Reshaping a minibinder for a nematode nuclear receptor domain

The surface this binder covers is largely helical, with a broad stretch of leucines, phenylalanines and methionines and a scattering of lysines and arginines. It belongs to a protein from Strongyloidea nematodes that contains a nuclear receptor ligand-binding domain. The binder is a 63-residue chain with two helices.

Target sequence: MLDQLLKPMREMQIDITEFAAFKTIFFLNPDADDVTSASKQTLSEGRSSVTNALYRYMLRKREAEEAGDRFGRLLLLGTVLATMAVEMKEAVLVADFFDQIKFTTFAKQLLFGIKQE

Starting binder: MRRRRRSGDEEEDDELLARAIIASAKEEKALKKLVKKAAKTGNPKTIIQAMVSLILFAAQKSL

A model of the two together, with the target as the first chain:
């Protein structure tokens, strides 16, 4: 399941900066249904700033053609992420329908299992 | 006329990217809050946001 995202990211050798920028761009979504008109401008400007910073970051390390290809490939992984999120939500809702404890346990394992204790 | 300044733009980019890295590293608390909200409300959009955050958190740990 995560291999759809991890495999291409590892092949590209995505670094911490690029991964963090990718997450930020994805979360700053001015086109979300519950975003007010007043918030759309701010989110759009923020996403554009990070998107441009990411592209210029890639250009500092690579020739323009390679940086352009890398930039496009990383952003297209946003569609993979969106699809995975929908599939995962549907799977969790099916599991919750049969056993409500499973959703809480799943989330707890991901959130609290990263703590030492 | 609205071209990016050579030196100033690079400093702004570096600052912005550094903030993204810091926010990414502190995501665990926000994720717990978002997961709790999704479970409490059952709101489909909140659930999707929680799933995105869980996927990215797991991916970050695996990279």
């Amino acid at each position: 399941m995560l291999d759809q995202l991890l495999k291409p990211m590892r092949e590209m050798q995505i670094d911490i900066t690029e991964f963090a920028a990718f997450k930020t761009i994805f979360f700053l979504n001015p086109d979300a249904d519950d975003v007010t008109s007043a918030s759309k401008q701010t989110l759009s400007e923020g996403r554009s700033s990070v998107t441009n910073a990411l592209y210029r970051y890639m250009l500092r390390k690579r020739e323009a053609e390679e940086a352009g290809d890398r930039f496009g490939r990383l952003l297209l992984l946003g569609t993979v992420l969106a699809t995975m999120a929908v599939e995962m939500k549907e799977a969790v809702l099916v599991a919750d329908f049969f056993d409500q404890i499973k959703f809480t346990t799943f989330a707890k394992q991901l959130l609290f299992g990263i703590k030492q204790e | 006329m609205r071209r990016r300044r050579r030196s100033g733009d690079e400093e702004e980019d570096d600052e912005l990217l550094a903030r993204a890295i810091i926010a990414s590293a502190k995501e665990e608390k926000a994720l717990k809050k978002l997961v709790k909200k999704a479970a409490k409300t059952g709101n489909p959009k909140t659930i999707i946001q929680a799933m995105v955050s869980l996927i990215l958190f797991a991916a970050q740990k695996s990279l």

Every structure and every effect on binding here comes from computer prediction, not measurement. Each design mutates the best binder so far, called the parent.

1. The first design changes Ile48 to Ala, Val52 to Gln, Ala59 to Ile and Gln60 to Ser, all in the second helix. On the target, Ile48 touches Lys89, Val52 meets Phe26, Phe27 and Leu81, and the other two touch Phe19, with Gln60 also hydrogen bonding to Lys23. Swap these in and the binder is predicted to end up stronger, so it becomes the parent. Gln52 hydrogen bonds to the backbone of the target's Phe26, and Ile59 reaches Leu2 and Leu6. Either could help, though neither is tested alone.

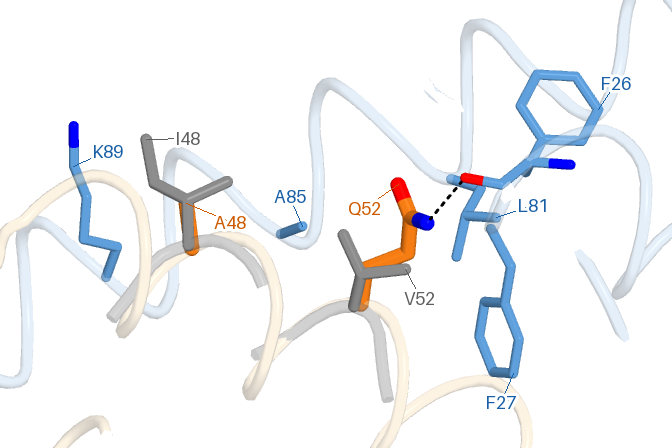
Val52 to Gln and Ile48 to Ala near target Phe26, Leu81 and Lys89, with old side chains gray, new ones orange and target residues blue. Dashes in these pictures mark polar contacts in a single prediction; the discussion ignores those that don't recur across predictions.

2. Next come Ser24 to Asp, Met51 to Ile and Ser53 to Trp. Ser24 hydrogen bonds to the target's Lys23, Met51 nestles among Ala85, Met88, Val92, Phe103 and Phe106, and Ser53 grazes Phe27. This mutant should bind far less avidly than the parent. Asp24 gains a salt bridge and Trp53 leans on Phe27, but Ile51 misses Val92 and Phe106, and Gln52 loses its backbone hydrogen bond. Those losses may outweigh the gains.

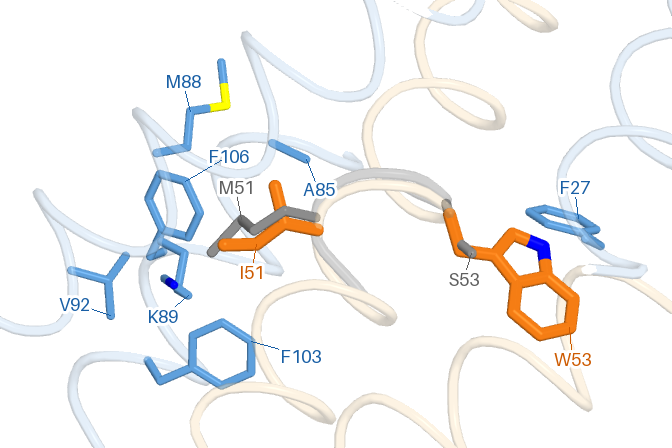
Met51 to Ile and Ser53 to Trp, with target Phe27, Met88, Val92 and Phe106.

3. Ser62 to Ala alters a residue that touches the target's Leu6 and makes a backbone hydrogen bond to Arg10. Predicted binding is about the same, and the parent stays. Alanine keeps both contacts, suggesting that the hydroxyl contributes little.

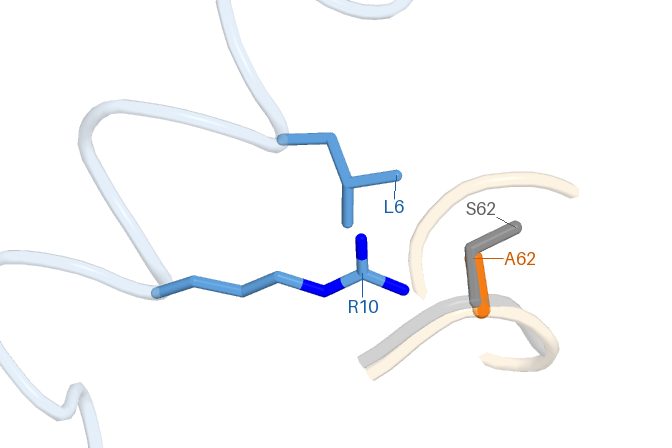
Ser62 to Ala beside target Leu6 and Arg10.

4. This design combines Ala38 to Lys, Ala48 to Gly and Leu56 to Val. The alanines touch the target's Phe103 and Lys89 respectively, while Leu56 sits among Phe19, Phe22, Lys23, Phe27 and Leu81. The predicted call is that binding is sharply down. No reliable arrangement of the complex emerges, so explanations are guesses: valine may underfill its pocket, glycine may loosen the helix, or lysine may crowd Phe103.

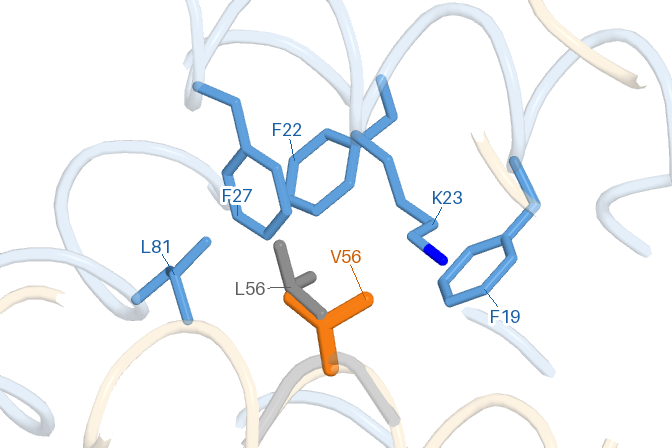
Leu56 to Val among target Phe19, Phe22, Phe27 and Leu81.

5. Leu56 to Tyr changes only the residue in that phenylalanine-lined pocket. It makes modelled binding much weaker. Tyrosine keeps most of the neighbors but loses the target's Phe27, while binder Ala38 and Met51 leave Phe103 and Gln52 drops its backbone bond. The bulky ring probably shifts the binder's seating.

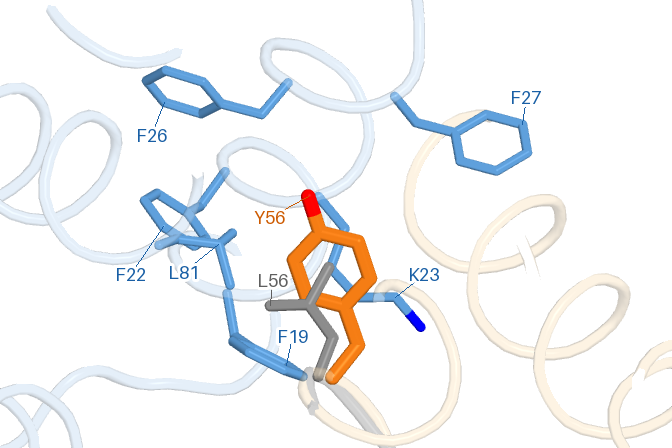
Leu56 to Tyr with target Phe19, Phe22, Phe26 and Phe27.

6. Here the mutations are Ser24 to Tyr, Gln52 to Tyr and Ile59 to Tyr. The first two residues hydrogen bond to the target's Lys23 and Phe26 backbone, and Ile59 rests against Leu2, Leu6 and Phe19. With these swaps the binder comes out far weaker in the prediction. Its placement is too uncertain to read contacts, though three large rings may be more than the interface can hold.

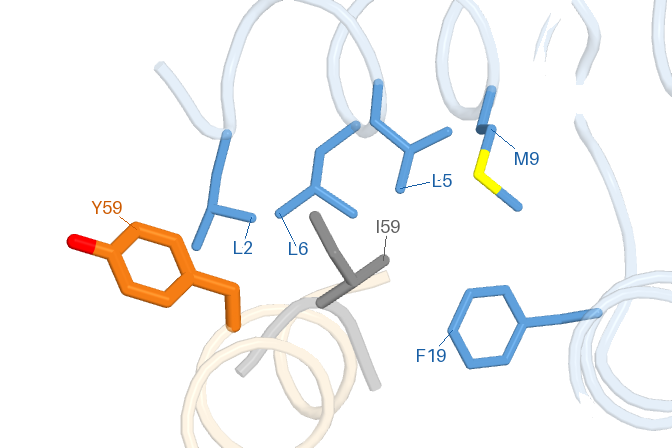
Ile59 to Tyr near target Leu2, Leu6 and Phe19.

7. Now take Ile21 to Arg, Glu27 to Met and Pro44 to Leu. On the target, Ile21 touches Thr17 and Ala20, Glu27 forms a salt bridge with Lys23, and Pro44 meets Leu93. The mutant is expected to bind much less avidly. Arg21 touches Ile16 and Ala20, Met27 settles on Phe27, and Leu44 reaches Val92, Asp96 and Phe103. The lost salt bridge is one suspect, as is binder Ala38 parting from Phe103.

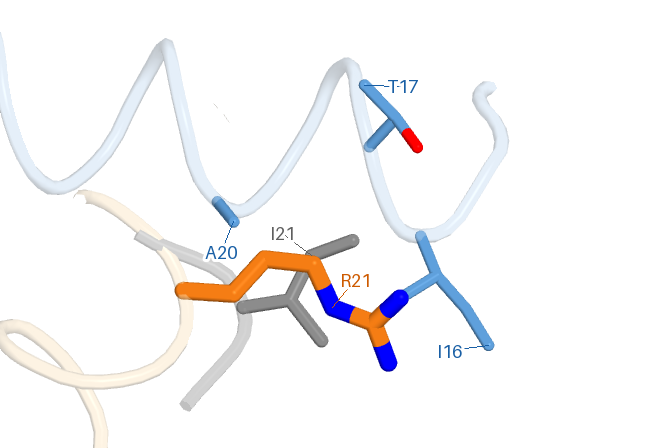
Ile21 to Arg beside target Ile16, Thr17 and Ala20.

8. The first helix receives Ser24 to Met, Glu27 to Leu, Leu31 to Val and Val35 to Ala. Ser24 and Glu27 both engage the target's Lys23, Leu31 touches Leu111, and Val35 brushes Phe103 and Ala107. By prediction, these make it bind far worse. Met24 and Leu27 reach the target's Phe27, but Val31 and Ala35 make no lasting contact. Lys23 loses both polar partners, and covering its charge with hydrocarbon is probably costly.

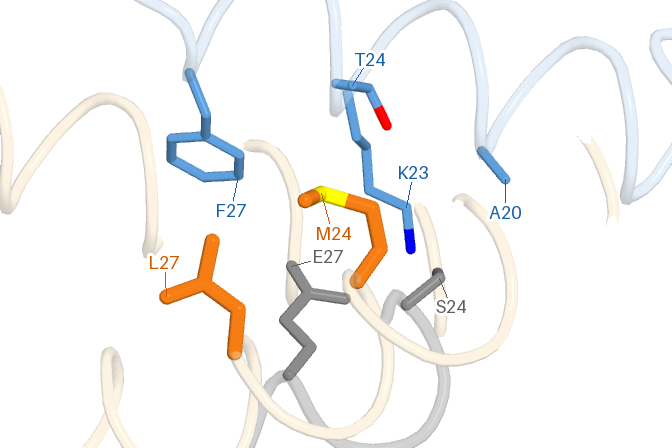
Ser24 to Met and Glu27 to Leu around target Lys23, Thr24 and Phe27.

9. This design carries Asp13 to Val, Leu54 to Val and Ser60 to Ile. Asp13 pairs with the target's Arg56 and touches Ala53, Leu54 lies against Ala107 and Leu110, and Ser60 meets Phe19. The computed verdict is that binding is far down, with no trustworthy docking. Removing a salt bridge could be responsible, as could adding three beta-branched residues, which suit helices poorly.

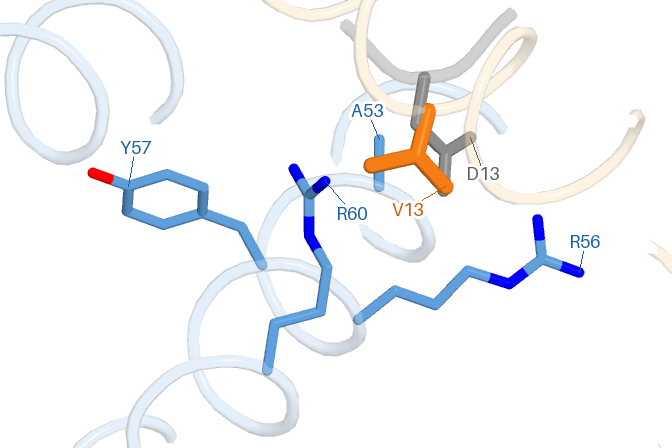
Asp13 to Val near target Ala53, Arg56 and Arg60.

10. Leu16 to Ile joins Met51 to Val, Gln52 to Tyr and Ser62 to Asp. Leu16 touches the target's Ser49 and Val50, Met51 fills its hydrophobic pocket, Gln52 bonds to Phe26, and Ser62 sits by Leu6 and Arg10. Together they make predicted binding weaker. Ile16 adds Ala53 and Asp62 keeps the same contacts. Val51, however, retains only Ala85 and Met88, and Tyr52 trades the hydrogen bond for contact with Ala82 and Ala85. These two seem the likeliest causes.

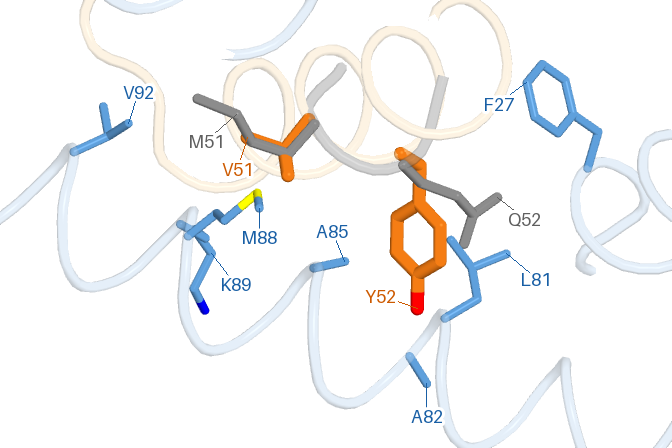
Met51 to Val and Gln52 to Tyr with target Leu81, Ala85, Met88 and Val92.

11. Met51 to Glu, alone, alters the side chain that spans the target's Ala85, Met88, Val92, Phe103 and Phe106. Swap it in and the modelled binder ends up much weaker. Glutamate touches only Met88 and Lys89, with no salt bridge. Taken with the isoleucine and valine variants, this suggests that the pocket prefers a long, nonpolar side chain.

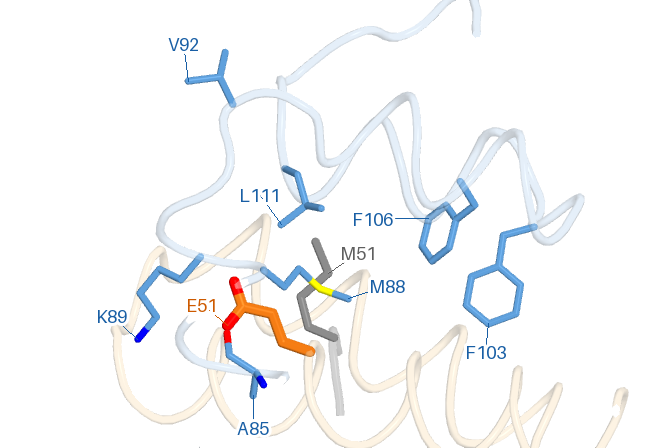
Met51 to Glu among target Met88, Lys89, Phe103 and Phe106.

12. Leu17 to Met changes a first-helix residue lodged against the target's Thr17, Ala53 and Tyr57. The mutant should bind less avidly than the parent. Methionine keeps those neighbors and adds Ala21 and Leu54, so the contacts do not explain the drop.

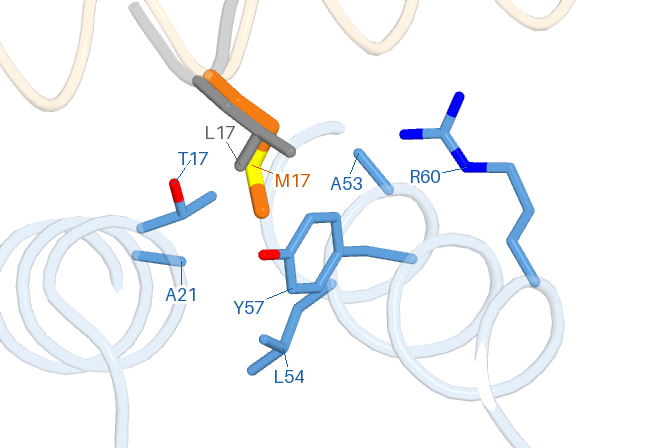
Leu17 to Met with target Thr17, Ala21, Ala53, Leu54 and Tyr57.

13. At the same site, Leu17 to Phe comes with Val35 to Glu, Ala58 to Phe and Ser60 to Ala. Val35 lightly touches the target's Phe103 and Ala107, Ala58 skims Leu2, and Ser60 meets Phe19. The set is predicted to make it bind worse. Phe17 reaches the same residues as methionine, Glu35 touches Phe103, Phe58 finds Lys108, Leu111 and Phe112, and Ala60 stays on Phe19. Binder Leu16 and Ile21 lose contacts, however, hinting that leucine's shape fits position 17 better.

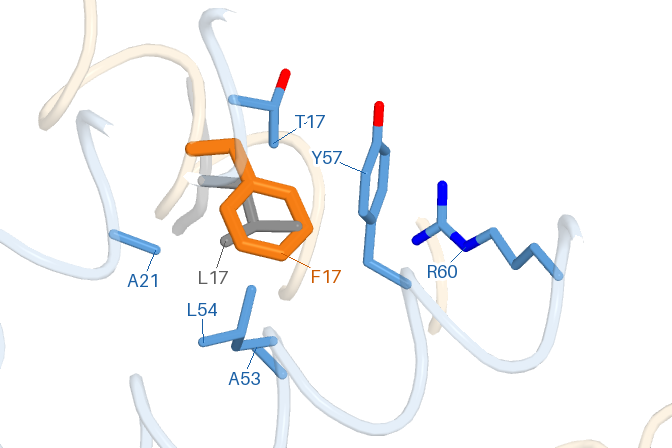
Leu17 to Phe with target Thr17, Ala53, Leu54 and Tyr57.

14. Next are Asp14 to Glu, Lys45 to Arg, Ala50 to Lys and Leu54 to Asn. Asp14 pairs with the target's Arg60, Lys45 and Ala50 just reach Asp33 and Phe103, and Leu54 contacts Ala107 and Leu110. The forecast is that binding is steeply down, and the model cannot settle on a complex. The first two mutations preserve charge, so suspicion falls on the polar groups introduced beside hydrophobic surface at 50 and 54.

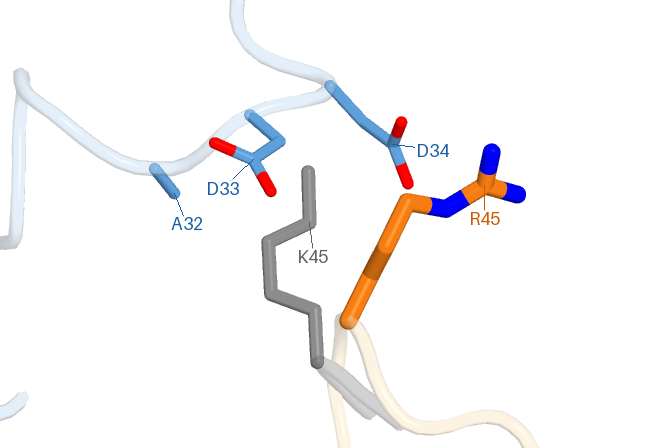
Lys45 to Arg near target Ala32, Asp33 and Asp34.

15. This design brings together Asp9 to Arg, Leu16 to Ile and Ile21 to Arg. Asp9 has no regular partner, Leu16 touches the target's Ser49 and Val50, and Ile21 touches Thr17 and Ala20. They make predicted binding stronger, and all three pass into the new parent. Ile16 adds Ala53, and Arg21 hydrogen bonds to Thr17 while reaching Ile16. Arg9 lies against Arg56 despite their like charges. The credit cannot be divided, but Ile16 and Arg21 each appeared in a losing design, so their company evidently matters.

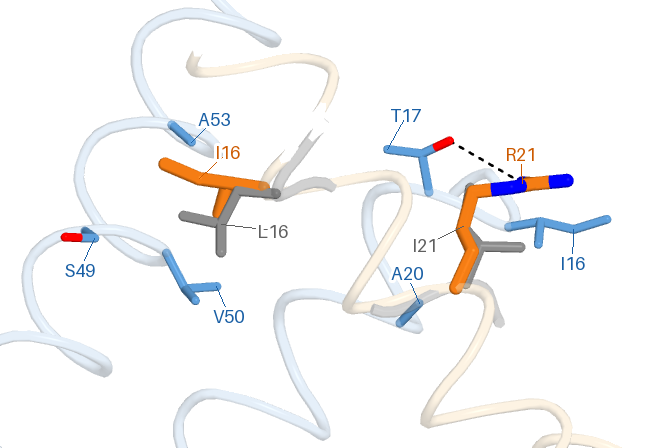
Ile21 to Arg and Leu16 to Ile with target Thr17, Ala20, Val50 and Ala53.

16. Glu28 to Asp shortens a first-helix side chain that has no consistent target contact. Swap it in and the binder is expected to end up stronger, so the mutation is kept. Asp28 forms a salt bridge with the target's Lys23, binder Ser24 adds a backbone hydrogen bond to that lysine, and Glu27 gains the target's Phe27. The shorter side chain probably positions its charge better.

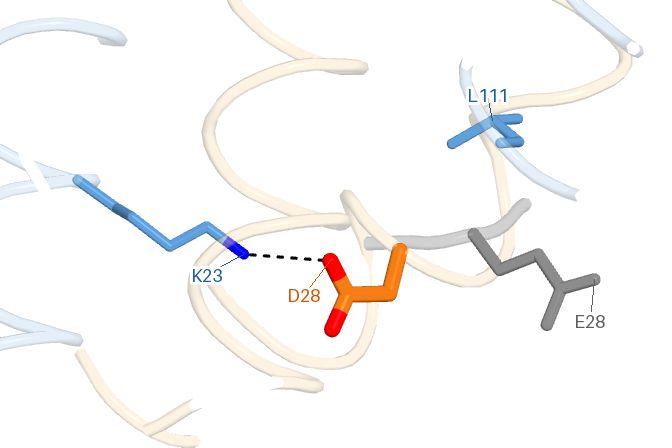
Glu28 to Asp with target Lys23 and Leu111.

Design 16 is the best overall, carrying the mutations from designs 1, 15 and 16. Its interface is confidently modelled, and its predicted binding is far better than that of the starting binder.

Final binder: MRRRRRSGREEEDDEILARARIASAKEDKALKKLVKKAAKTGNPKTIAQAMQSLILFAISKSL

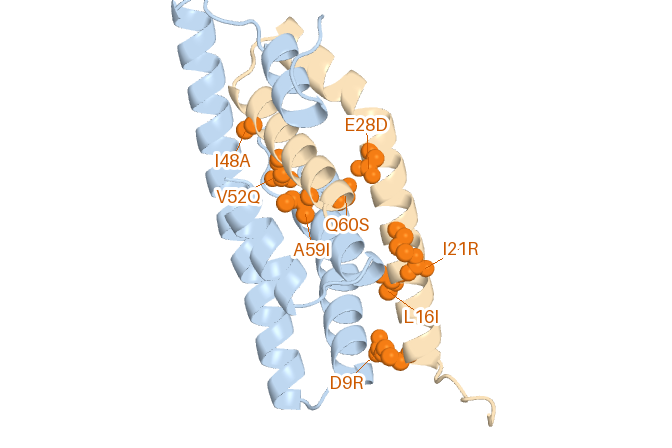
The final complex, with the target pale blue, the binder pale orange and side chains that differ from the start as orange spheres.

For this target, the predictions favor a closely fitted hydrophobic second helix. That means a long, nonpolar Met51 against the target's Met88, Phe103 and Phe106, and a medium-sized Leu56 against Phe19 and Phe22. With less direct evidence, they favor Leu54 by the target's Leu110, Ile59 by Leu6, and Gln52 bonding to the Phe26 backbone. Position 62 accepts serine or alanine.

Along the first helix, the predictions favor Leu17 against the target's Tyr57 and polar partners for Lys23, supplied by Ser24, Glu27 and Asp28. The best design also retains Asp13 and Asp14 opposite the target's Arg56 and Arg60, and has Ile16 near Val50 and Arg21 bonding to Thr17. The changes to avoid, by these predictions, are charge or short branched side chains at 51, tyrosine at 56, methionine or phenylalanine at 17, and hydrocarbon in place of the partners of Lys23. Touching more target residues does not by itself improve predicted binding.